# Editing a nanobody against an Enterobacterales polysaccharide biosynthesis enzyme

Target sequence: MTYPHQPDHITLVITHGVQRDKLTEYEHWLEKLMADAAGFAGYQSVKILRPVHGETIYTVLVRFDNIDNLYQWIQSGQRESREKALASLLSGQEYIELRTQA

Starting nanobody sequence: DVQLVESGGGLVQPGGSLRLSCAASGRTSSLNLMGWFRQAPGKEREFIGAIRLSTGQKYYALSEKGRFTISRDNSKNTLYLQMNSLRPEDTAVYYCAAARGNVVIFPRAYDYWGQGTLVTVSS

Here is the predicted structure of the unmutated complex.
Amino acid sequence: MTYPHQPDHITLVITHGVQRDKLTEYEHWLEKLMADAAGFAGYQSVKILRPVHGETIYTVLVRFDNIDNLYQWIQSGQRESREKALASLLSGQEYIELRTQA
Amino acid sequence: DVQLVESGGGLVQPGGSLRLSCAASGRTSSLNLMGWFRQAPGKEREFIGAIRLSTGQKYYALSEKGRFTISRDNSKNTLYLQMNSLRPEDTAVYYCAAARGNVVIFPRAYDYWGQGTLVTVSS
């Protein structure tokens, strides 16, 4: 007897330092990001690791079924538009990484 | 119509530092991103960091947090990569890349590539 095989996936991991007076605007940006991603083929989930009280660092995990579908979302005009708005909310550089699951 | 030339690679001891340069020439006004990737033998090209030319926003691989810094000299169309606290696993060919598009972390999204400069970290 074999257990069901979980599907392969790829996760985009993003770390954002958010300006202290921009947290509400950043939360709105996150809502739009999540709604946007959910409309793309291969979307699986998004998880937000919010900062502890008094801190401003977020980690965003966006999961897709494969790298090609993730690429389509990232290159979309909807995502490009959100990247420009994002720059005004951050206190520093973005940290970005891809994780694959074997 | 855009040419990228890397320089600054070489042999360095563990714990050392290097500064890589990437000179861009040609029709550079269409560029939106410039960045650095590396490729160790037998591995895929790995994202290191990039700068969005319109906003100055910088992007870094999380695994390199705090060790590598990207900077740019607009008057010379030159991108720099400052690498500190180098380790043997940083040994690779380092590539400068540029894109007209908006996608930061995928090599396939970059339209122009340099020939690479070898960095060897060994005692």

The target is an enzyme involved in making extracellular polysaccharides, or possibly one domain of it. Its site combines a helical surface, from I67 to A87, with a loop leading into the strand from E94 to L98. Binder K58, Y60 and L62 pair with that strand through backbone hydrogen bonds, while the binder's CDR3 loop reaches across to the helical surface.

All structures and binding outcomes here are computed predictions, with no measurements behind them. Numbering is sequential along each chain and follows no antibody scheme. Each design is built on the current lead, the best design so far.

## 1. I105V/R108Y

Is the I105V/R108Y variant predicted to be a poorer binder than the starting nanobody?

Prediction: Yes, much poorer, so the start remains the lead. In CDR3, I105 rests against target I96 and L98, while R108 forms a salt bridge with target D68 and lies against Y71. The variant cannot be placed reliably on the target, so its contacts offer no explanation, and neither edit can be singled out.

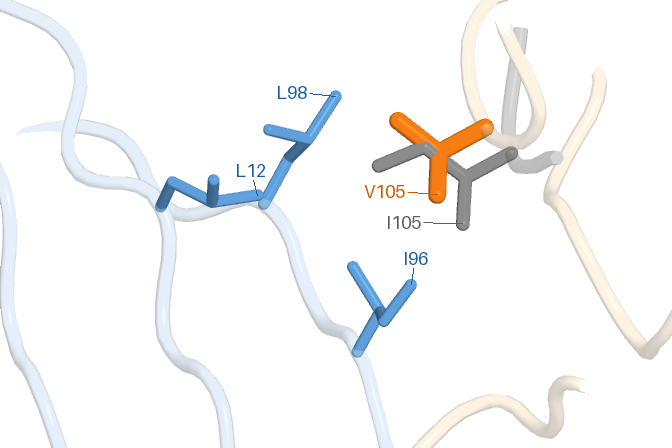
I105V near L12, I96 and L98, with the old side chain gray, the new one orange and target residues blue. Only one of the repeated predictions is pictured each time, with dashes for its possible hydrogen bonds; the discussion ignores those that don't recur across predictions.

## 2. Q57L

If the binder carried Q57L, would its modelled binding get stronger?

Prediction: Yes, much stronger, and this becomes the current lead. In CDR2, Q57 hydrogen-bonds to the backbone of target G92. Leucine gives up that bond and lightly brushes target E83, L86, L90, G92 and Q93. A nonpolar side chain plausibly suits the two target leucines, though such faint contacts hardly explain so large a gain. Elsewhere, binder N102 gains a hydrogen bond to the backbone of target Q75, and binder F106 loses touch with target L70 and I74.

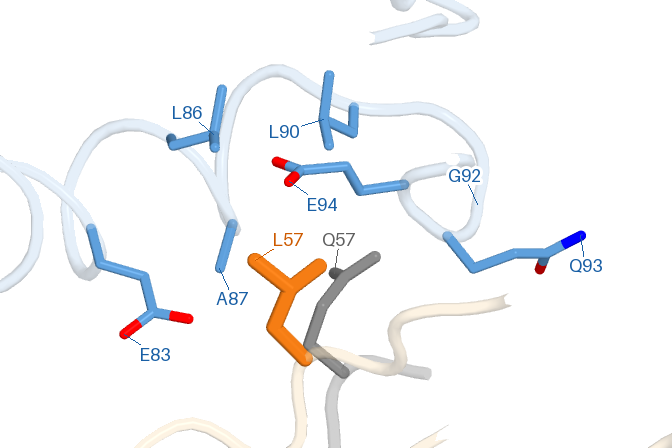
Q57L near target E83, L86, L90 and G92.

## 3. K58R

Is K58R predicted to improve on the current lead?

Prediction: No, it is roughly equal and is not kept. Both residues at this CDR2 position make a backbone-to-backbone hydrogen bond with target E94, which probably explains why swapping one long, positive side chain for another matters little.

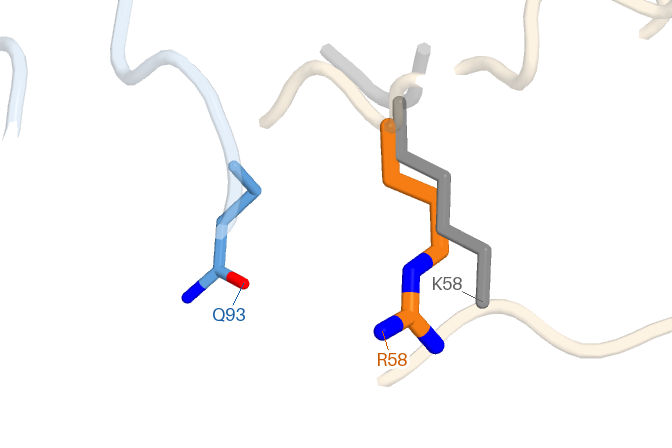
K58R beside target Q93.

## 4. Y59Q

Is the Y59Q variant expected to bind more poorly than the current lead?

Prediction: Yes, more poorly, so tyrosine stays. Y59 in CDR2 hydrogen-bonds to target E83 and lies against E94 and I96. Glutamine touches and hydrogen-bonds to E94 alone. The larger ring seems useful for spanning helix and strand.

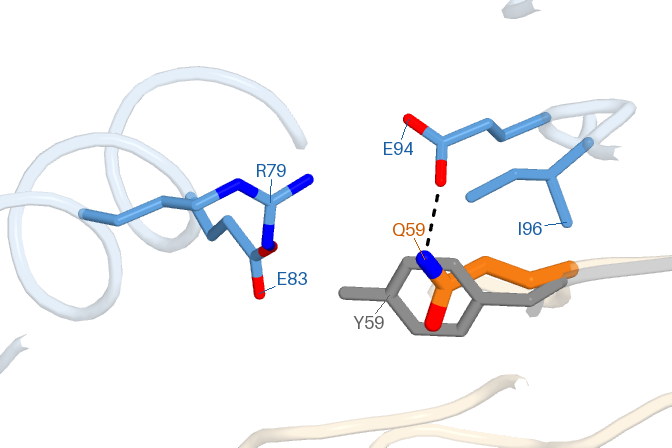
Y59Q with target R79, E83, E94 and I96.

## 5. L57Q/A99S

Would L57Q/A99S strengthen the computed binding?

Prediction: No, it would weaken greatly, and the lead stands. The restored glutamine only grazes the target around L90 and G92, and binder N102 loses its bond to target Q75. CDR3 position 99 has no lasting target contact before or after. Given design 2, losing leucine is the likely cause, although A99S is not tested alone.

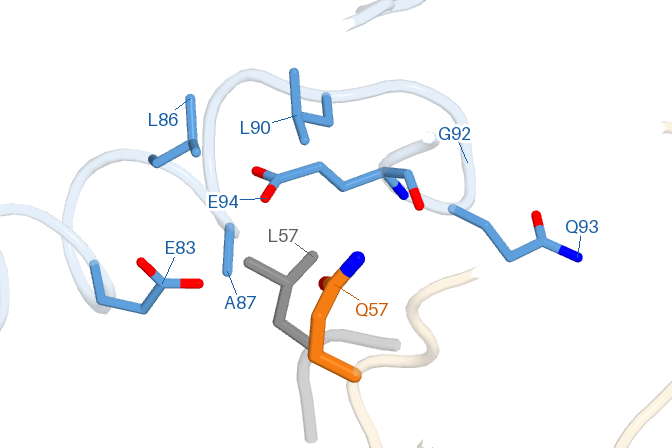
L57Q near target A87, L90, G92 and Q93.

## 6. V103I/R108W

Is V103I/R108W a predicted improvement on the current lead?

Prediction: No, it is a large step backward and is dropped. In CDR3, V103 nestles against target Y71, I74 and Q75, whereas isoleucine loses Y71. W108 still meets Y71 but cannot form the salt bridge to target D68. Binder N102 and A109 also lose contacts, suggesting that the added bulk shifts the loop.

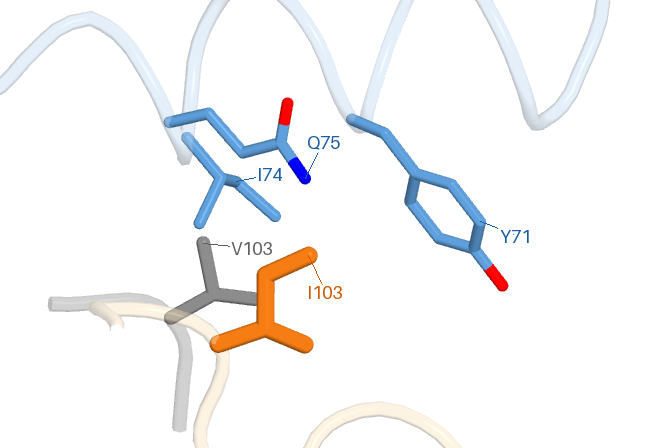
V103I against target Y71, I74 and Q75.

## 7. K58P

Is the K58P variant modelled as a poorer binder than the current lead?

Prediction: Yes, far poorer, so lysine stays. Proline retains the backbone bond to target E94 and adds contact with Q93, so the contacts do not explain the loss. Its ring restricts the backbone and may strain the pairing with the target strand.

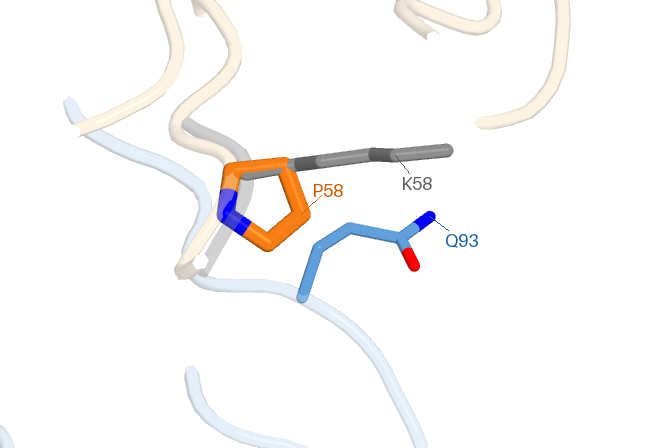
K58P beside target Q93.

## 8. N102W/A109G

If the binder carried N102W/A109G, would its predicted binding get stronger?

Prediction: Yes, stronger, and both CDR3 edits join Q57L in the current lead. N102 hydrogen-bonds to target E80 and the Q75 backbone, whereas tryptophan lies against E80 and E83. Glycine at 109 gives up most of alanine's contact with target Y71, and binder F106 regains target I74. The broad ring or a more flexible loop could be helping, but the edits' shares are unknown.

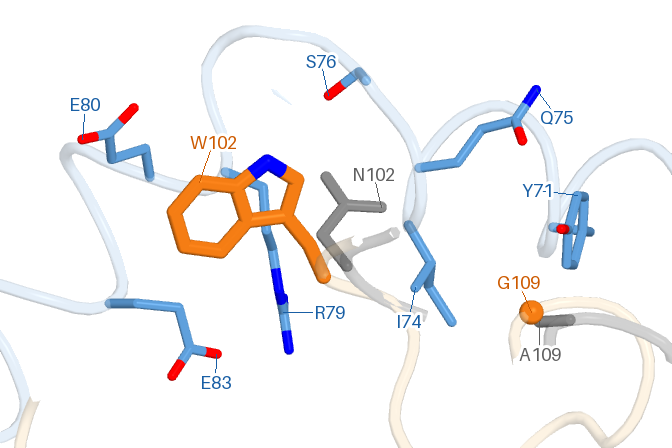
N102W/A109G with target Y71, Q75, E80 and E83.

## 9. V103L

Is V103L expected to improve on the current lead?

Prediction: No, it is a major setback, and valine stays. Leucine keeps target Y71 and I74 but loses Q75. That one extra carbon and a moved branch cost so much suggests a tight space suited to compact valine.

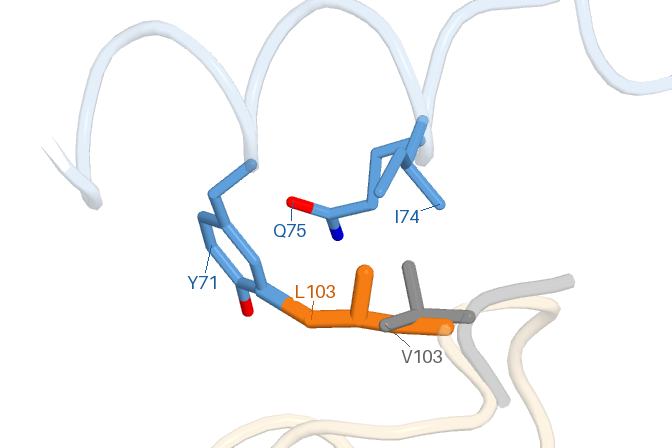
V103L against target Y71, I74 and Q75.

## 10. F106Y/R108Y

Is F106Y/R108Y predicted to make a poorer binder than the current lead?

Prediction: Yes, much poorer, and neither edit is kept. F106 in CDR3 sits among target I67, L70, Y71, I74 and L98, while tyrosine retains only I67 and Y71. Its hydroxyl may be unwelcome in this largely nonpolar patch. Y108 also loses the salt bridge to target D68 and only skims Y71, so either edit could contribute.

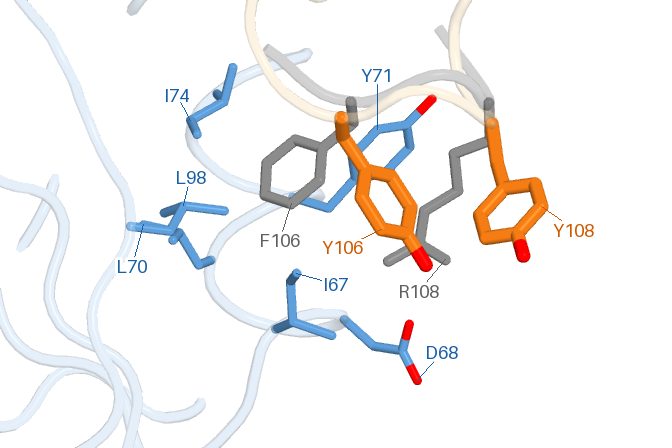
F106Y/R108Y with target I67, D68, L70, Y71, I74 and L98.

## 11. W102S

Would W102S make the modelled binding stronger?

Prediction: No, it would stay about the same, and the lead keeps tryptophan. Serine loses contact with target E83 but hydrogen-bonds to E80, which also gains a hydrogen bond from binder N32 and a salt bridge from binder R52. Polar contacts apparently make up for the missing ring, so bulk alone is unlikely to explain design 8.

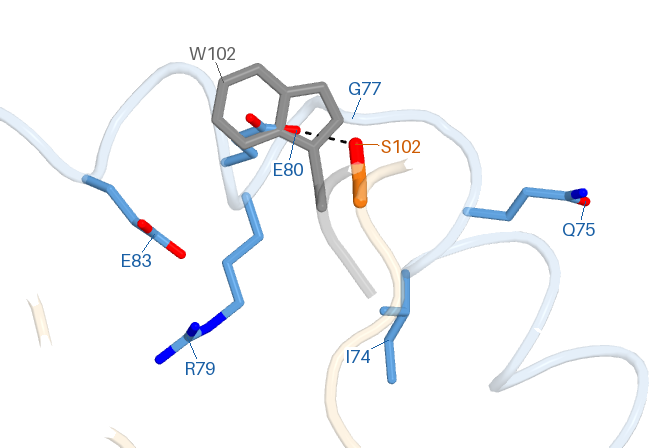
W102S near target Q75, E80 and E83.

## 12. F106S

Is F106S a computed improvement on the current lead?

Prediction: No, it falls far behind, and phenylalanine stays. Serine touches only target Y71, giving up I67, L70, I74 and L98. This single edit suggests that covering the patch with a large nonpolar side chain is central to the interface.

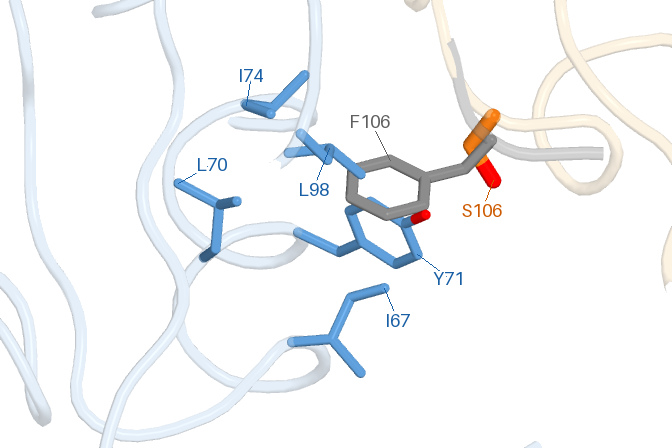
F106S among target I67, L70, Y71, I74 and L98.

## 13. R52K/F106Y

Is the R52K/F106Y variant expected to be a poorer binder than the current lead?

Prediction: Yes, far poorer, and the lead is unchanged. R52 in CDR2 forms a salt bridge with target E83, and binder F106 covers the nonpolar patch. No dependable arrangement emerges for the variant, so its contacts are unknown. Both designs with F106Y fare badly, which casts suspicion on the hydroxyl without isolating it.

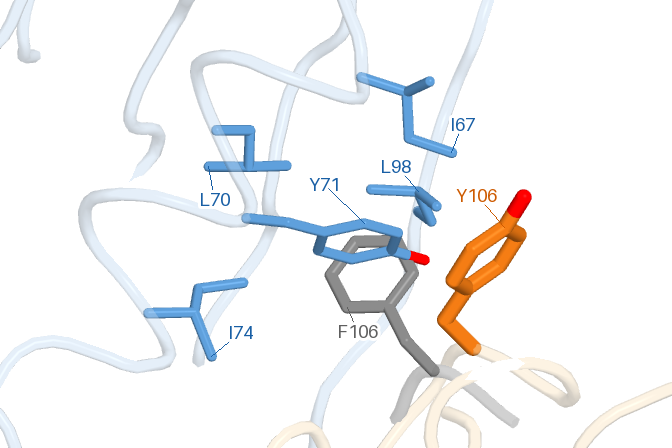
F106Y among target I67, L70, Y71, I74 and L98.

## 14. V103L/R108L

If the binder carried V103L/R108L, would its computed binding strengthen?

Prediction: No, it would weaken sharply, and both edits are dropped. Binder L103 again loses target Q75, while binder L108 keeps target Y71 without the D68 salt bridge. V103L alone causes a large loss in design 9, so R108L need not be responsible.

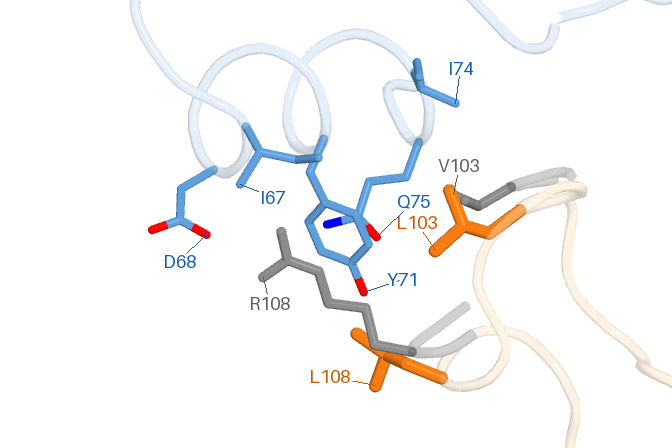
V103L/R108L with target D68, Y71, I74 and Q75.

## 15. K58P/G109A

Is K58P/G109A predicted to improve on the current lead?

Prediction: No, it is a large step backward, and the lead stands. Proline again keeps the bond to target E94 and touches Q93. Alanine at 109, like glycine, only grazes target Y71, while binder V103 loses that contact. Design 7 makes proline the likelier cause.

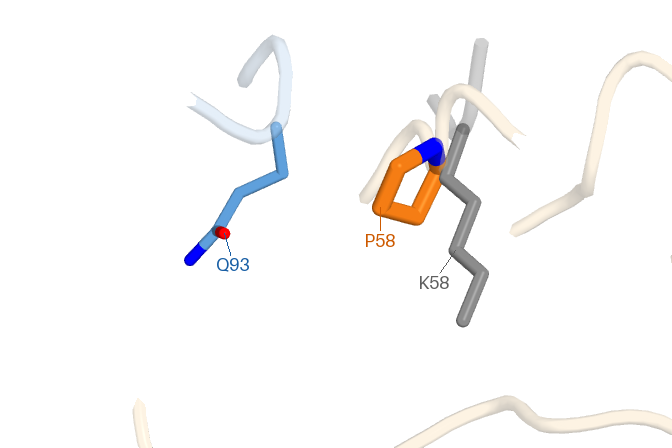
K58P beside target Q93.

## 16. I105S

Is the I105S variant modelled as a poorer binder than the current lead?

Prediction: Yes, much poorer, so isoleucine stays. Binder I105 covers target I96 and L98, and with serine the nanobody has no reliable placement. A small polar side chain probably cannot shield these hydrophobic strand residues from water.

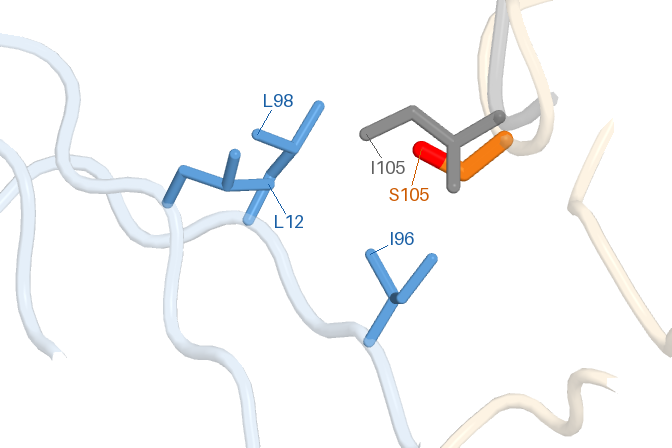
I105S near target L12, I96 and L98.

## 17. R108S

Would R108S strengthen the predicted binding?

Prediction: No, it would stay about the same, and the lead keeps arginine. Serine trades the salt bridge to target D68 and the packing against Y71 for a hydrogen bond to Y71, while binder L57 gains contact with target L86. The salt bridge thus appears dispensable. Earlier losses involving position 108 may reflect the accompanying edits or a poor fit of bulky replacements.

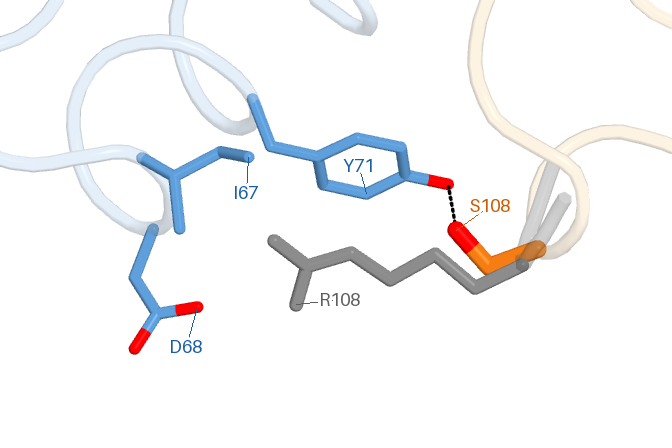
R108S near target I67, D68 and Y71.

## The best design and what the target wants

The best design carries Q57L/N102W/A109G and is predicted to bind far better than the start, with a confidently modelled interface.

Final sequence: DVQLVESGGGLVQPGGSLRLSCAASGRTSSLNLMGWFRQAPGKEREFIGAIRLSTGLKYYALSEKGRFTISRDNSKNTLYLQMNSLRPEDTAVYYCAAARGWVVIFPRGYDYWGQGTLVTVSS

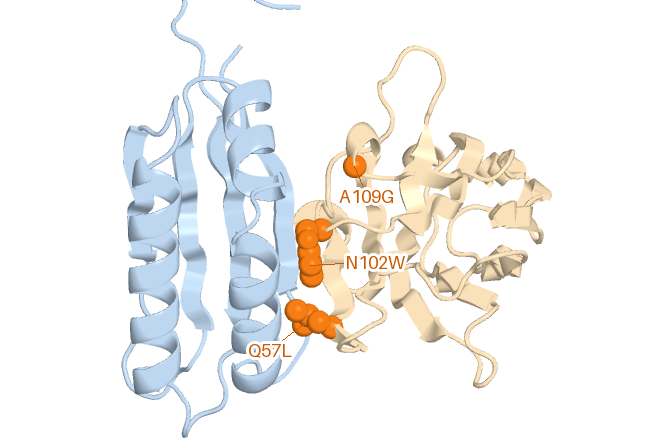
The final complex, with the target pale blue, the binder pale orange and the side chains changed by Q57L/N102W/A109G as orange spheres.

The predictions favor a closely fitted hydrophobic core in the binder's CDR3: compact V103 against target Y71, I74 and Q75, I105 over target I96 and L98, and F106 in the patch between helix and strand. They also favor backbone pairing with the target strand through binder positions 58, 60 and 62, alongside leucine at 57 near target L90 and tyrosine at 59 reaching target E83.

Other binder positions allow some choice: lysine or arginine at 58, tryptophan or serine at 102, and arginine or serine at 108. The separate contributions of binder G109 and R52 remain unresolved.

The predictions argue against proline at 58, glutamine at 57 or 59, leucine at 103 and serine at 105 or 106. V103I, I105V and F106Y also look unfavorable, though each appears only alongside another edit.